# Nanobody mutations at the KhpA interface

The starting design is a 126-residue nanobody (VHH) modelled against KhpA, a bacterial RNA-binding protein. It lies across a target strand and the neighboring helices.

Target sequence: MTTTSSGLVTMLETLVKAFVDHPDSVQASEGSRLDALVVELKVDPEDLGRVIGRQGRTARALRTLVGLAGQKTGKRIILQILE

Starting design: QVQLVESGGGLVQAGGSLRLSCAVSGRTRSLGIMGWFRQAPGKEREFVAGIFSFDGDTYVADSAKGRFTISRDNAKNSVYLQMDSLKPEDTALYYCAAGRGAVAAPDLFPVAQDYWGQGTQVTVSS

The predicted pose of the binder on its target:
């Protein structure tokens, strides 16, 4: 079974839009580096702190979810949180 | 537009210690990972240690485990590599690197870096 990269991108975009003050500014896209899938997640600069979270807790949770998706699909996934 | 400048390299006897510093400037707010890599003559560049900038978690390569420590000083926008119990095998050009975003696994550090420094030479004599 294969999970497409567009499914992960849509899920991350939807999830982050639920957490931020400027959901219309949230944009997710995909690319690649060597053998790794790159998911770029752009957010309003005022929302960067919400996406990182206190002590980085939100960013760590996103990293964990991305790692699980990568394990399932056999793809190495890099999440980039950009403002 | 991120610049990385390494310092602290030099000549040291086996068993000694060095602390490498990496000054980070420019647009640093979204740098999610930072790390140290090294390249000995005739060998491929290899990962040494990395830090997830947003939460502070660290990883150290097996060859350096127990001897090297990576840390960050947010106030000075600097990343450090404390190297203890140095061996001649640690002789290499050491590079600081940084990448945007969070990374899923430590083995992705080599492919996730966006910016590289020029390197600082570490030479360990026997």
């Amino acid at each position: 079974m294969t999970t497409t990269s567009s499914g992960l991108v849509t899920m991350l975009e939807t999830l982050v839009k639920a957490f931020v003050d400027h959901p219309d500014s949230v944009q997710a896209s995909e690319g690649s580096r060597l053998d790794a899938l790159v998911v770029e997640l752009k957010v309003d600069p005022e929302d960067l702190g919400r996406v990182i979270g206190r002590q980085g807790r939100t960013a760590r949770a996103l990293r964990t979810l991305v790692g699980l998706a990568g394990q399932k699909t056999g793809k190495r996934i890099i999440l980039q949180i950009l403002e | 537009q991120v610049q990385l400048v390494e310092s602290g390299g030099g000549l040291v006897q086996a068993g000694g210690s060095l602390r490498l510093s990496c000054a980070v400037s420019g647009r640093t707010r979204s740098l999610g990972i930072m790390g140290w890599f090294r390249q000995a003559p005739g060998k491929e560049r290899e990962f040494v240690a990395g830090i997830f900038s947003f939460d502070g978690d660290t990883y150290v390569a097996d060859s350096a485990k127990g001897r090297f420590t990576i840390s960050r000083d947010n106030a000075k926008n600097s990343v450090y590599l404390q190297m203890d119990s140095l061996k001649p095998e640690d002789t290499a050009l050491y590079y600081c690197a940084a990448g945007r975003g969070a990374v899923a696994a430590p083995d992705l550090f080599p492919v996730a870096q966006d910016y590289w420094g020029q390197g600082t030479q570490v030479t360990v004599s026997s």

Numbering runs sequentially along each chain, not by an antibody scheme. All structures and binding changes here come from computation, with nothing measured in the lab.

In CDR1, R29 lies against target L48, hydrogen-bonds to the target's P45 backbone and forms a salt bridge with its E83. In CDR2, F54 covers target I52 and A59, while D55 and D57 pair with target R60 and R63. CDR3 follows the strand around target L79, and its D114 pairs with target R33.

Each mutant is built on the working design, the best so far, and compared with it. Mutations always refer to the binder.

## G101R, V103I, L108Y, D114Q

This mutant is predicted to bind far more weakly. The model cannot place it reliably, so only the old contacts offer clues. Glutamine cannot keep D114's salt bridge to target R33, and arginine at 101 crowds a spot where glycine just grazed the target strand.

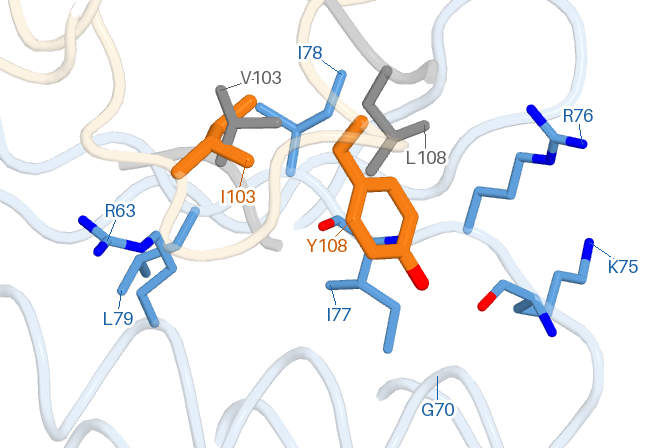
L108Y and V103I overlaid on the earlier pose near target R63, R76 and I78, with old side chains gray, new ones orange and target residues blue. Each close-up shows one of several predicted models, with close polar atoms joined by dashes; some don't hold up in repeat predictions, and the text doesn't count them.

## R100N, A102G, L108F, D114R

Computed binding drops steeply, and no dependable pose emerges. D114R puts a positive charge where an acid paired with target R33, while A102G removes the methyl group resting on target R63. Either could contribute, as could the other two mutations.

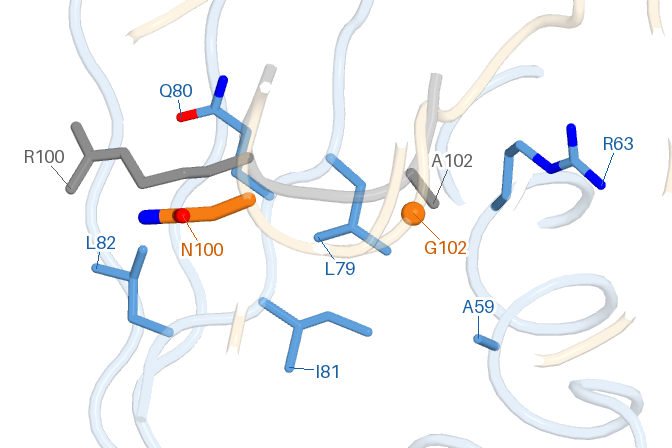
R100N and A102G with target R63, L79, Q80 and L82.

## R29E, F54D

The pair is expected to hurt badly. The placement is uncertain, but the chemistry suggests two problems: glutamate at 29 would face the like-charged target E83, and aspartate is a poor substitute for the ring covering target I52 and A59.

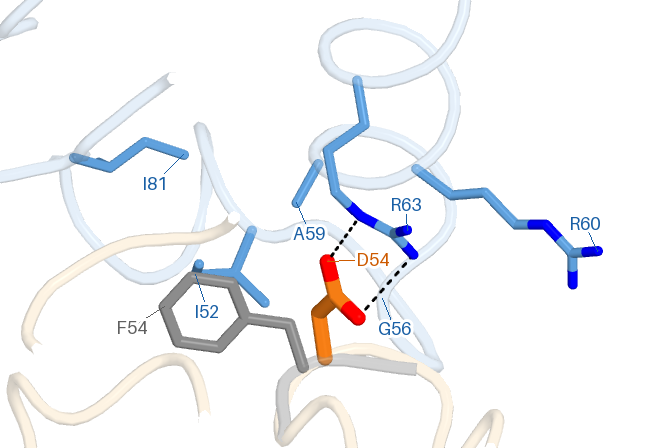
F54D with target I52, G56, A59 and R60.

## G101L, L108I

This mutant scores below the working design. L101 gains side-chain contact and a backbone hydrogen bond with target I81, and residue 108 moves from target R76 to I78. Elsewhere, binder A112 loses target I78 and binder D55 loses target G56, which may outweigh those gains.

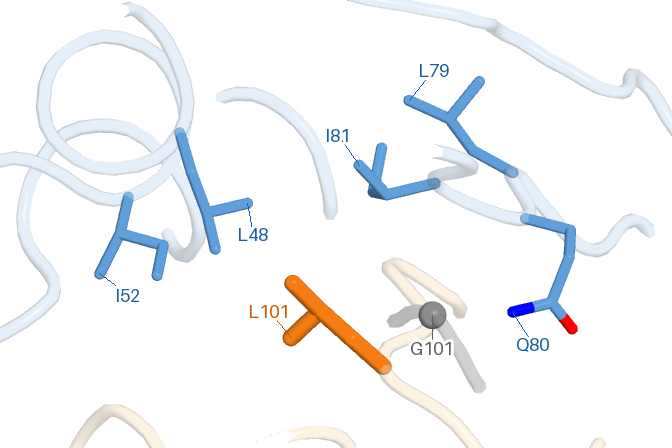
G101L with target L79, Q80 and I81.

## R29N, F52G, G101D, A104L

By the model, this combination is much less likely to bind, and its position is unresolved. Glycine removes the F52 ring that lay against target R63, and asparagine cannot keep the salt bridge to target E83. Positions 101 and 104 also take larger side chains beside the target strand.

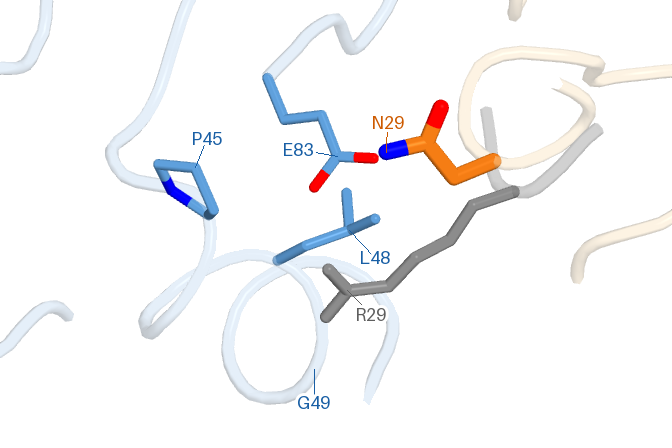
R29N superimposed on the earlier pose, with target P45, L48 and E83.

## R27I, S30K, D55T, V103E

Predicted binding falls sharply, leaving no trustworthy pose. Binder residues 27, 30 and 103 had little or no contact. The clearest suspect is D55T, which removes an acid bridging target R60 and R63, although it is not tested alone.

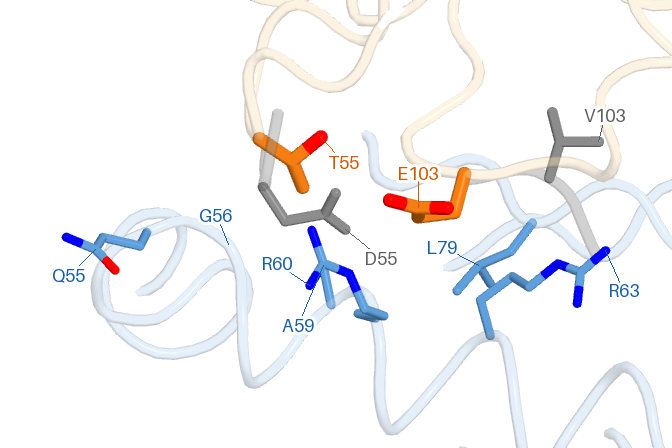
D55T and V103E with target G56, R60, R63 and L79.

## S30G, D107Q

These mutations score far below the working design, with no settled pose. S30 only brushed target L48, I81 and E83, and D107 only brushed target R76, so the contacts do not explain so large a loss.

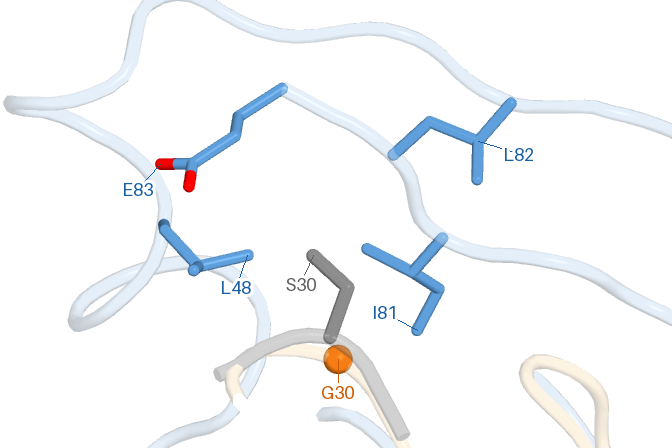
S30G with target L48, I81 and E83.

## R27G, D57Y, A112M, D114L

The mutant is predicted to bind much more weakly and cannot be placed with confidence. Two acids go at once: D57, paired with target R60 and R63, and D114, paired with target R33. Leaving those arginines with fewer partners is a plausible cause.

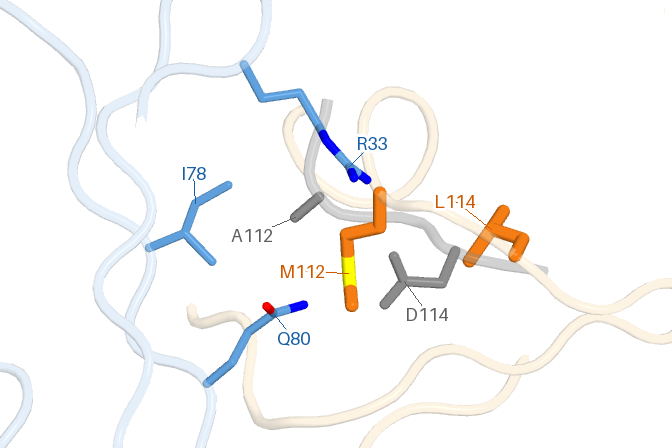
A112M and D114L with target R33, I78 and Q80.

## D55W, L108F

Computed binding goes down. Tryptophan lies against target I52 and G56 but gives up both of D55's salt bridges, and F108 finds no lasting contact. The binder shifts: its A102 gains a backbone bond to target I81, while its R29 leaves target P45 and L48 and its F52 leaves target R63. The new contacts apparently do not repay the losses.

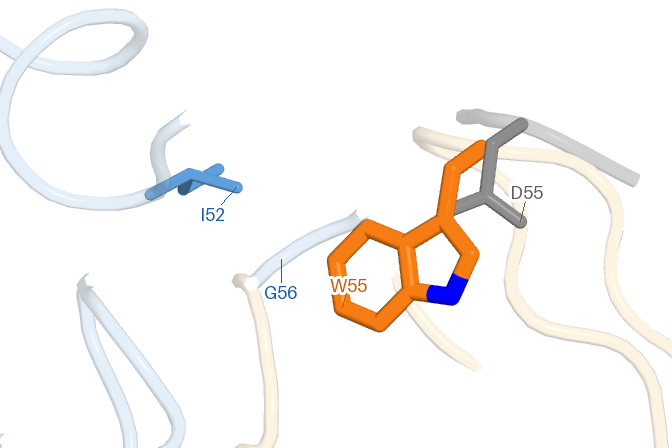
D55W with target I52 and G56, the previous binder superimposed on the new pose.

## S30D, R100F, A102S, L108G

This set is expected to hurt considerably, and the model finds no convincing arrangement. Aspartate at 30 would sit near the acidic target E83, and glycine at 108 removes the side chain that met target R76. R100F ends a like-charge encounter with target R33, but any benefit is hidden.

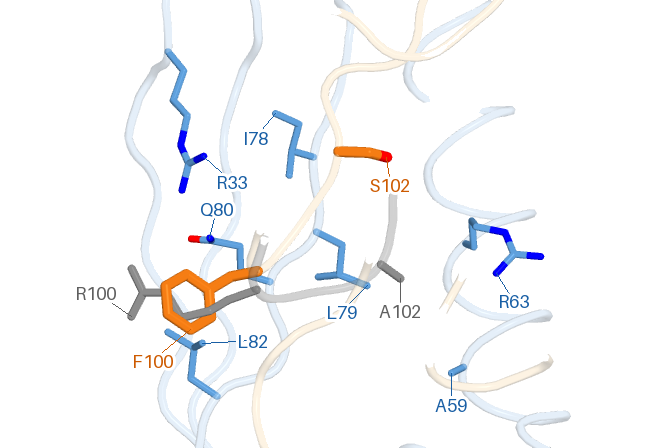
R100F and A102S overlaid on the earlier pose, with target R33, R63, L79 and Q80.

## S30P, D55Y, V103I, V111Q

The model rates this mutant far less likely to bind and gives no reliable pose. Once more, position 55 loses the charge that suited target R60 and R63. V111Q also puts a polar group where valine touched the nonpolar target L34.

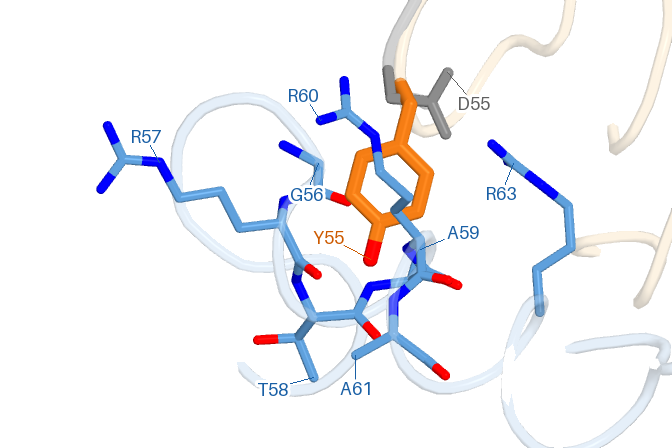
D55Y placed on the earlier pose, with target G56, R60 and R63.

## V103F, L108I, V111I, D114T

Predicted binding is much weaker, and the placement is unclear. The isoleucine substitutions are conservative, but phenylalanine adds bulk near target R63, and threonine gives up the salt bridge to target R33. Their effects cannot be separated.

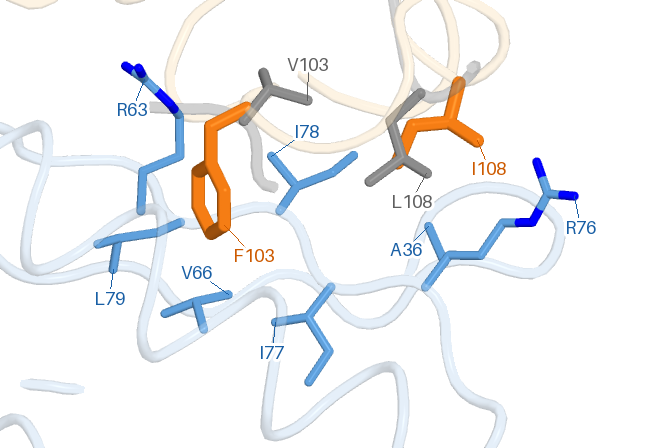
V103F and L108I overlaid on the earlier pose, with target R63, R76, I78 and L79.

## R29L, S30M, A102I, A104S

This mutant is predicted to bind more tightly and becomes the working design. L29 trades arginine's polar contacts for nonpolar ones with target L48 and I52, and M30 also reaches target L48. I102 keeps its backbone bond to target L79 and now nestles among target A59, L62, R63 and L79. S104 meets target V66 and hydrogen-bonds to the backbone of target I77.

Fuller coverage of nonpolar surface probably offsets the lost salt bridges, including binder D57's to target R60, but no single mutation can take the credit.

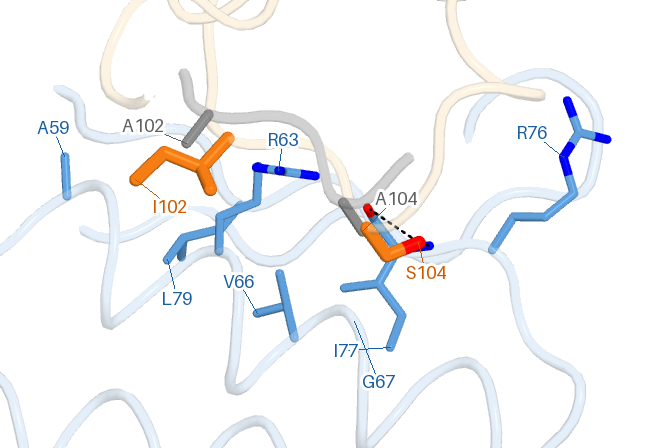
A102I and A104S with target A59, R63, V66, I77 and L79.

## M30T, F52H, F109N, Q113I

The mutant scores far below the new working design. T30 and H52 keep their predecessors' partners, target L48 and R63, and N109 gains a hydrogen bond to target D35. However, residue 113 loses its backbone bond to target R33, binder L108 leaves target R76 and I78, and binder V111 leaves target L34. This loosening of CDR3 may explain the drop, despite added salt bridges to target R60 and R76.

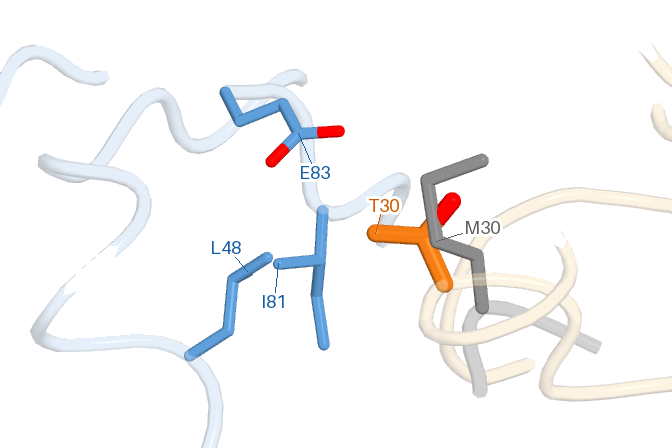
M30T with target L48, I81 and E83.

## L29F, S104A

Computed binding goes up, and both mutations are carried into the working design. The pose shifts, with F29 resting against target E83 instead of L48 and I52. A104 gives up serine's bonds to target I77, forms a backbone bond with target L79 and touches target R63 and V66.

Binder I102 leaves target A59, L62 and R63, while binder D55 and D57 gain salt bridges to target R60. The improvement may lie in this new alignment along the strand more than in either side chain.

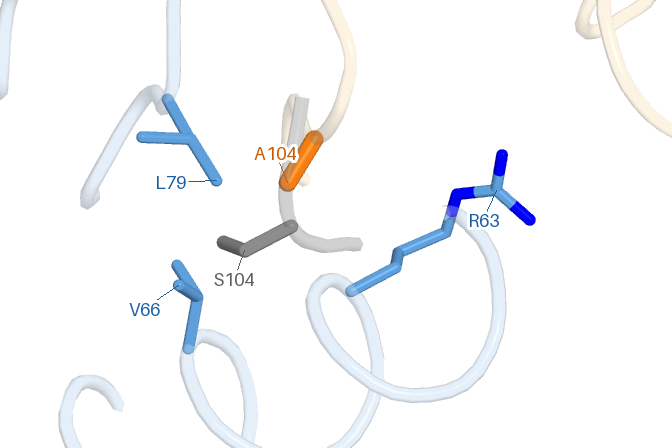
S104A with target R63, V66 and L79, the previous binder superimposed on the new pose.

## F29R, M30T, A104S, F109Q

These mutations are expected to hurt substantially. R29 recovers its original contacts, S104 bonds to target I77 again, and binder I102 returns to target A59, L62 and R63. Meanwhile, residue 30 leaves target I81, residue 109 nearly loses target R76, and binder R100 and G101 lose backbone bonds to target Q80 and I81. CDR3 seems to slip back to its earlier alignment, so restoring old contacts need not help.

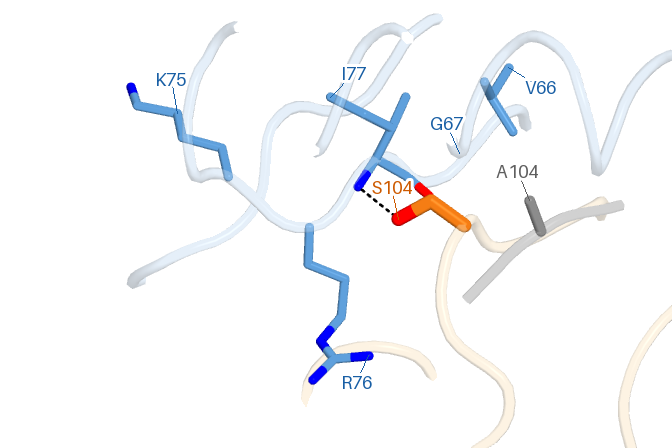
A104S with target V66, R76 and I77, the previous binder overlaid on the new pose.

## What the predictions favor against KhpA

The best design comes from the L29F, S104A mutant and differs from the start by R29F, S30M and A102I. It is predicted to bind far more tightly than the start, with moderate confidence in the modelled interface.

Final design: QVQLVESGGGLVQAGGSLRLSCAVSGRTFMLGIMGWFRQAPGKEREFVAGIFSFDGDTYVADSAKGRFTISRDNAKNSVYLQMDSLKPEDTALYYCAAGRGIVAAPDLFPVAQDYWGQGTQVTVSS

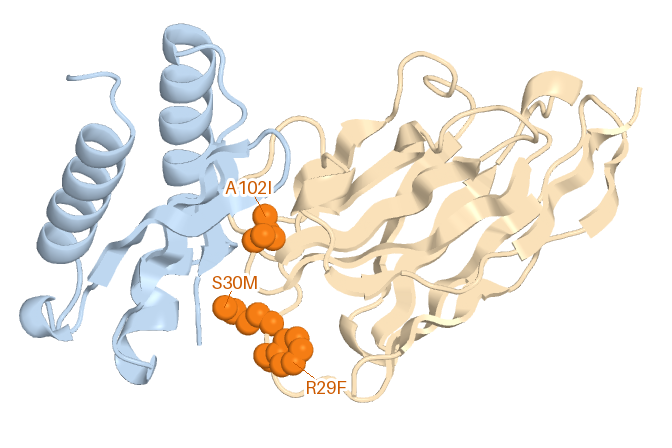
The whole final complex, target pale blue and binder pale orange, with side chains that differ from the start as orange spheres.

The predictions favor a CDR3 whose backbone pairs with the target strand at L79 to I81, through binder R100, G101, V103 and A104. Small residues at binder 101 and 104 suit this arrangement. Between them, binder I102 covers target I78 and Q80, and binder V103 covers target A59, L79 and I81.

Around the strand, the favored side chains are nonpolar or aromatic: binder M30 against target I81, F54 against I52, F52 along R63, F109 against R76 and F29 beside E83. The target's arginines also favor acidic partners, with binder D55 and D57 facing R60 and R63, and binder D114 facing R33.

The predictions argue against removing those acids, replacing the aromatic rings with small or polar groups, placing acids near target E83, or loosening CDR3 from the target's R33 and L34 region. Since every mutant changes several residues, these are trends across combinations, and no single position's requirement is established.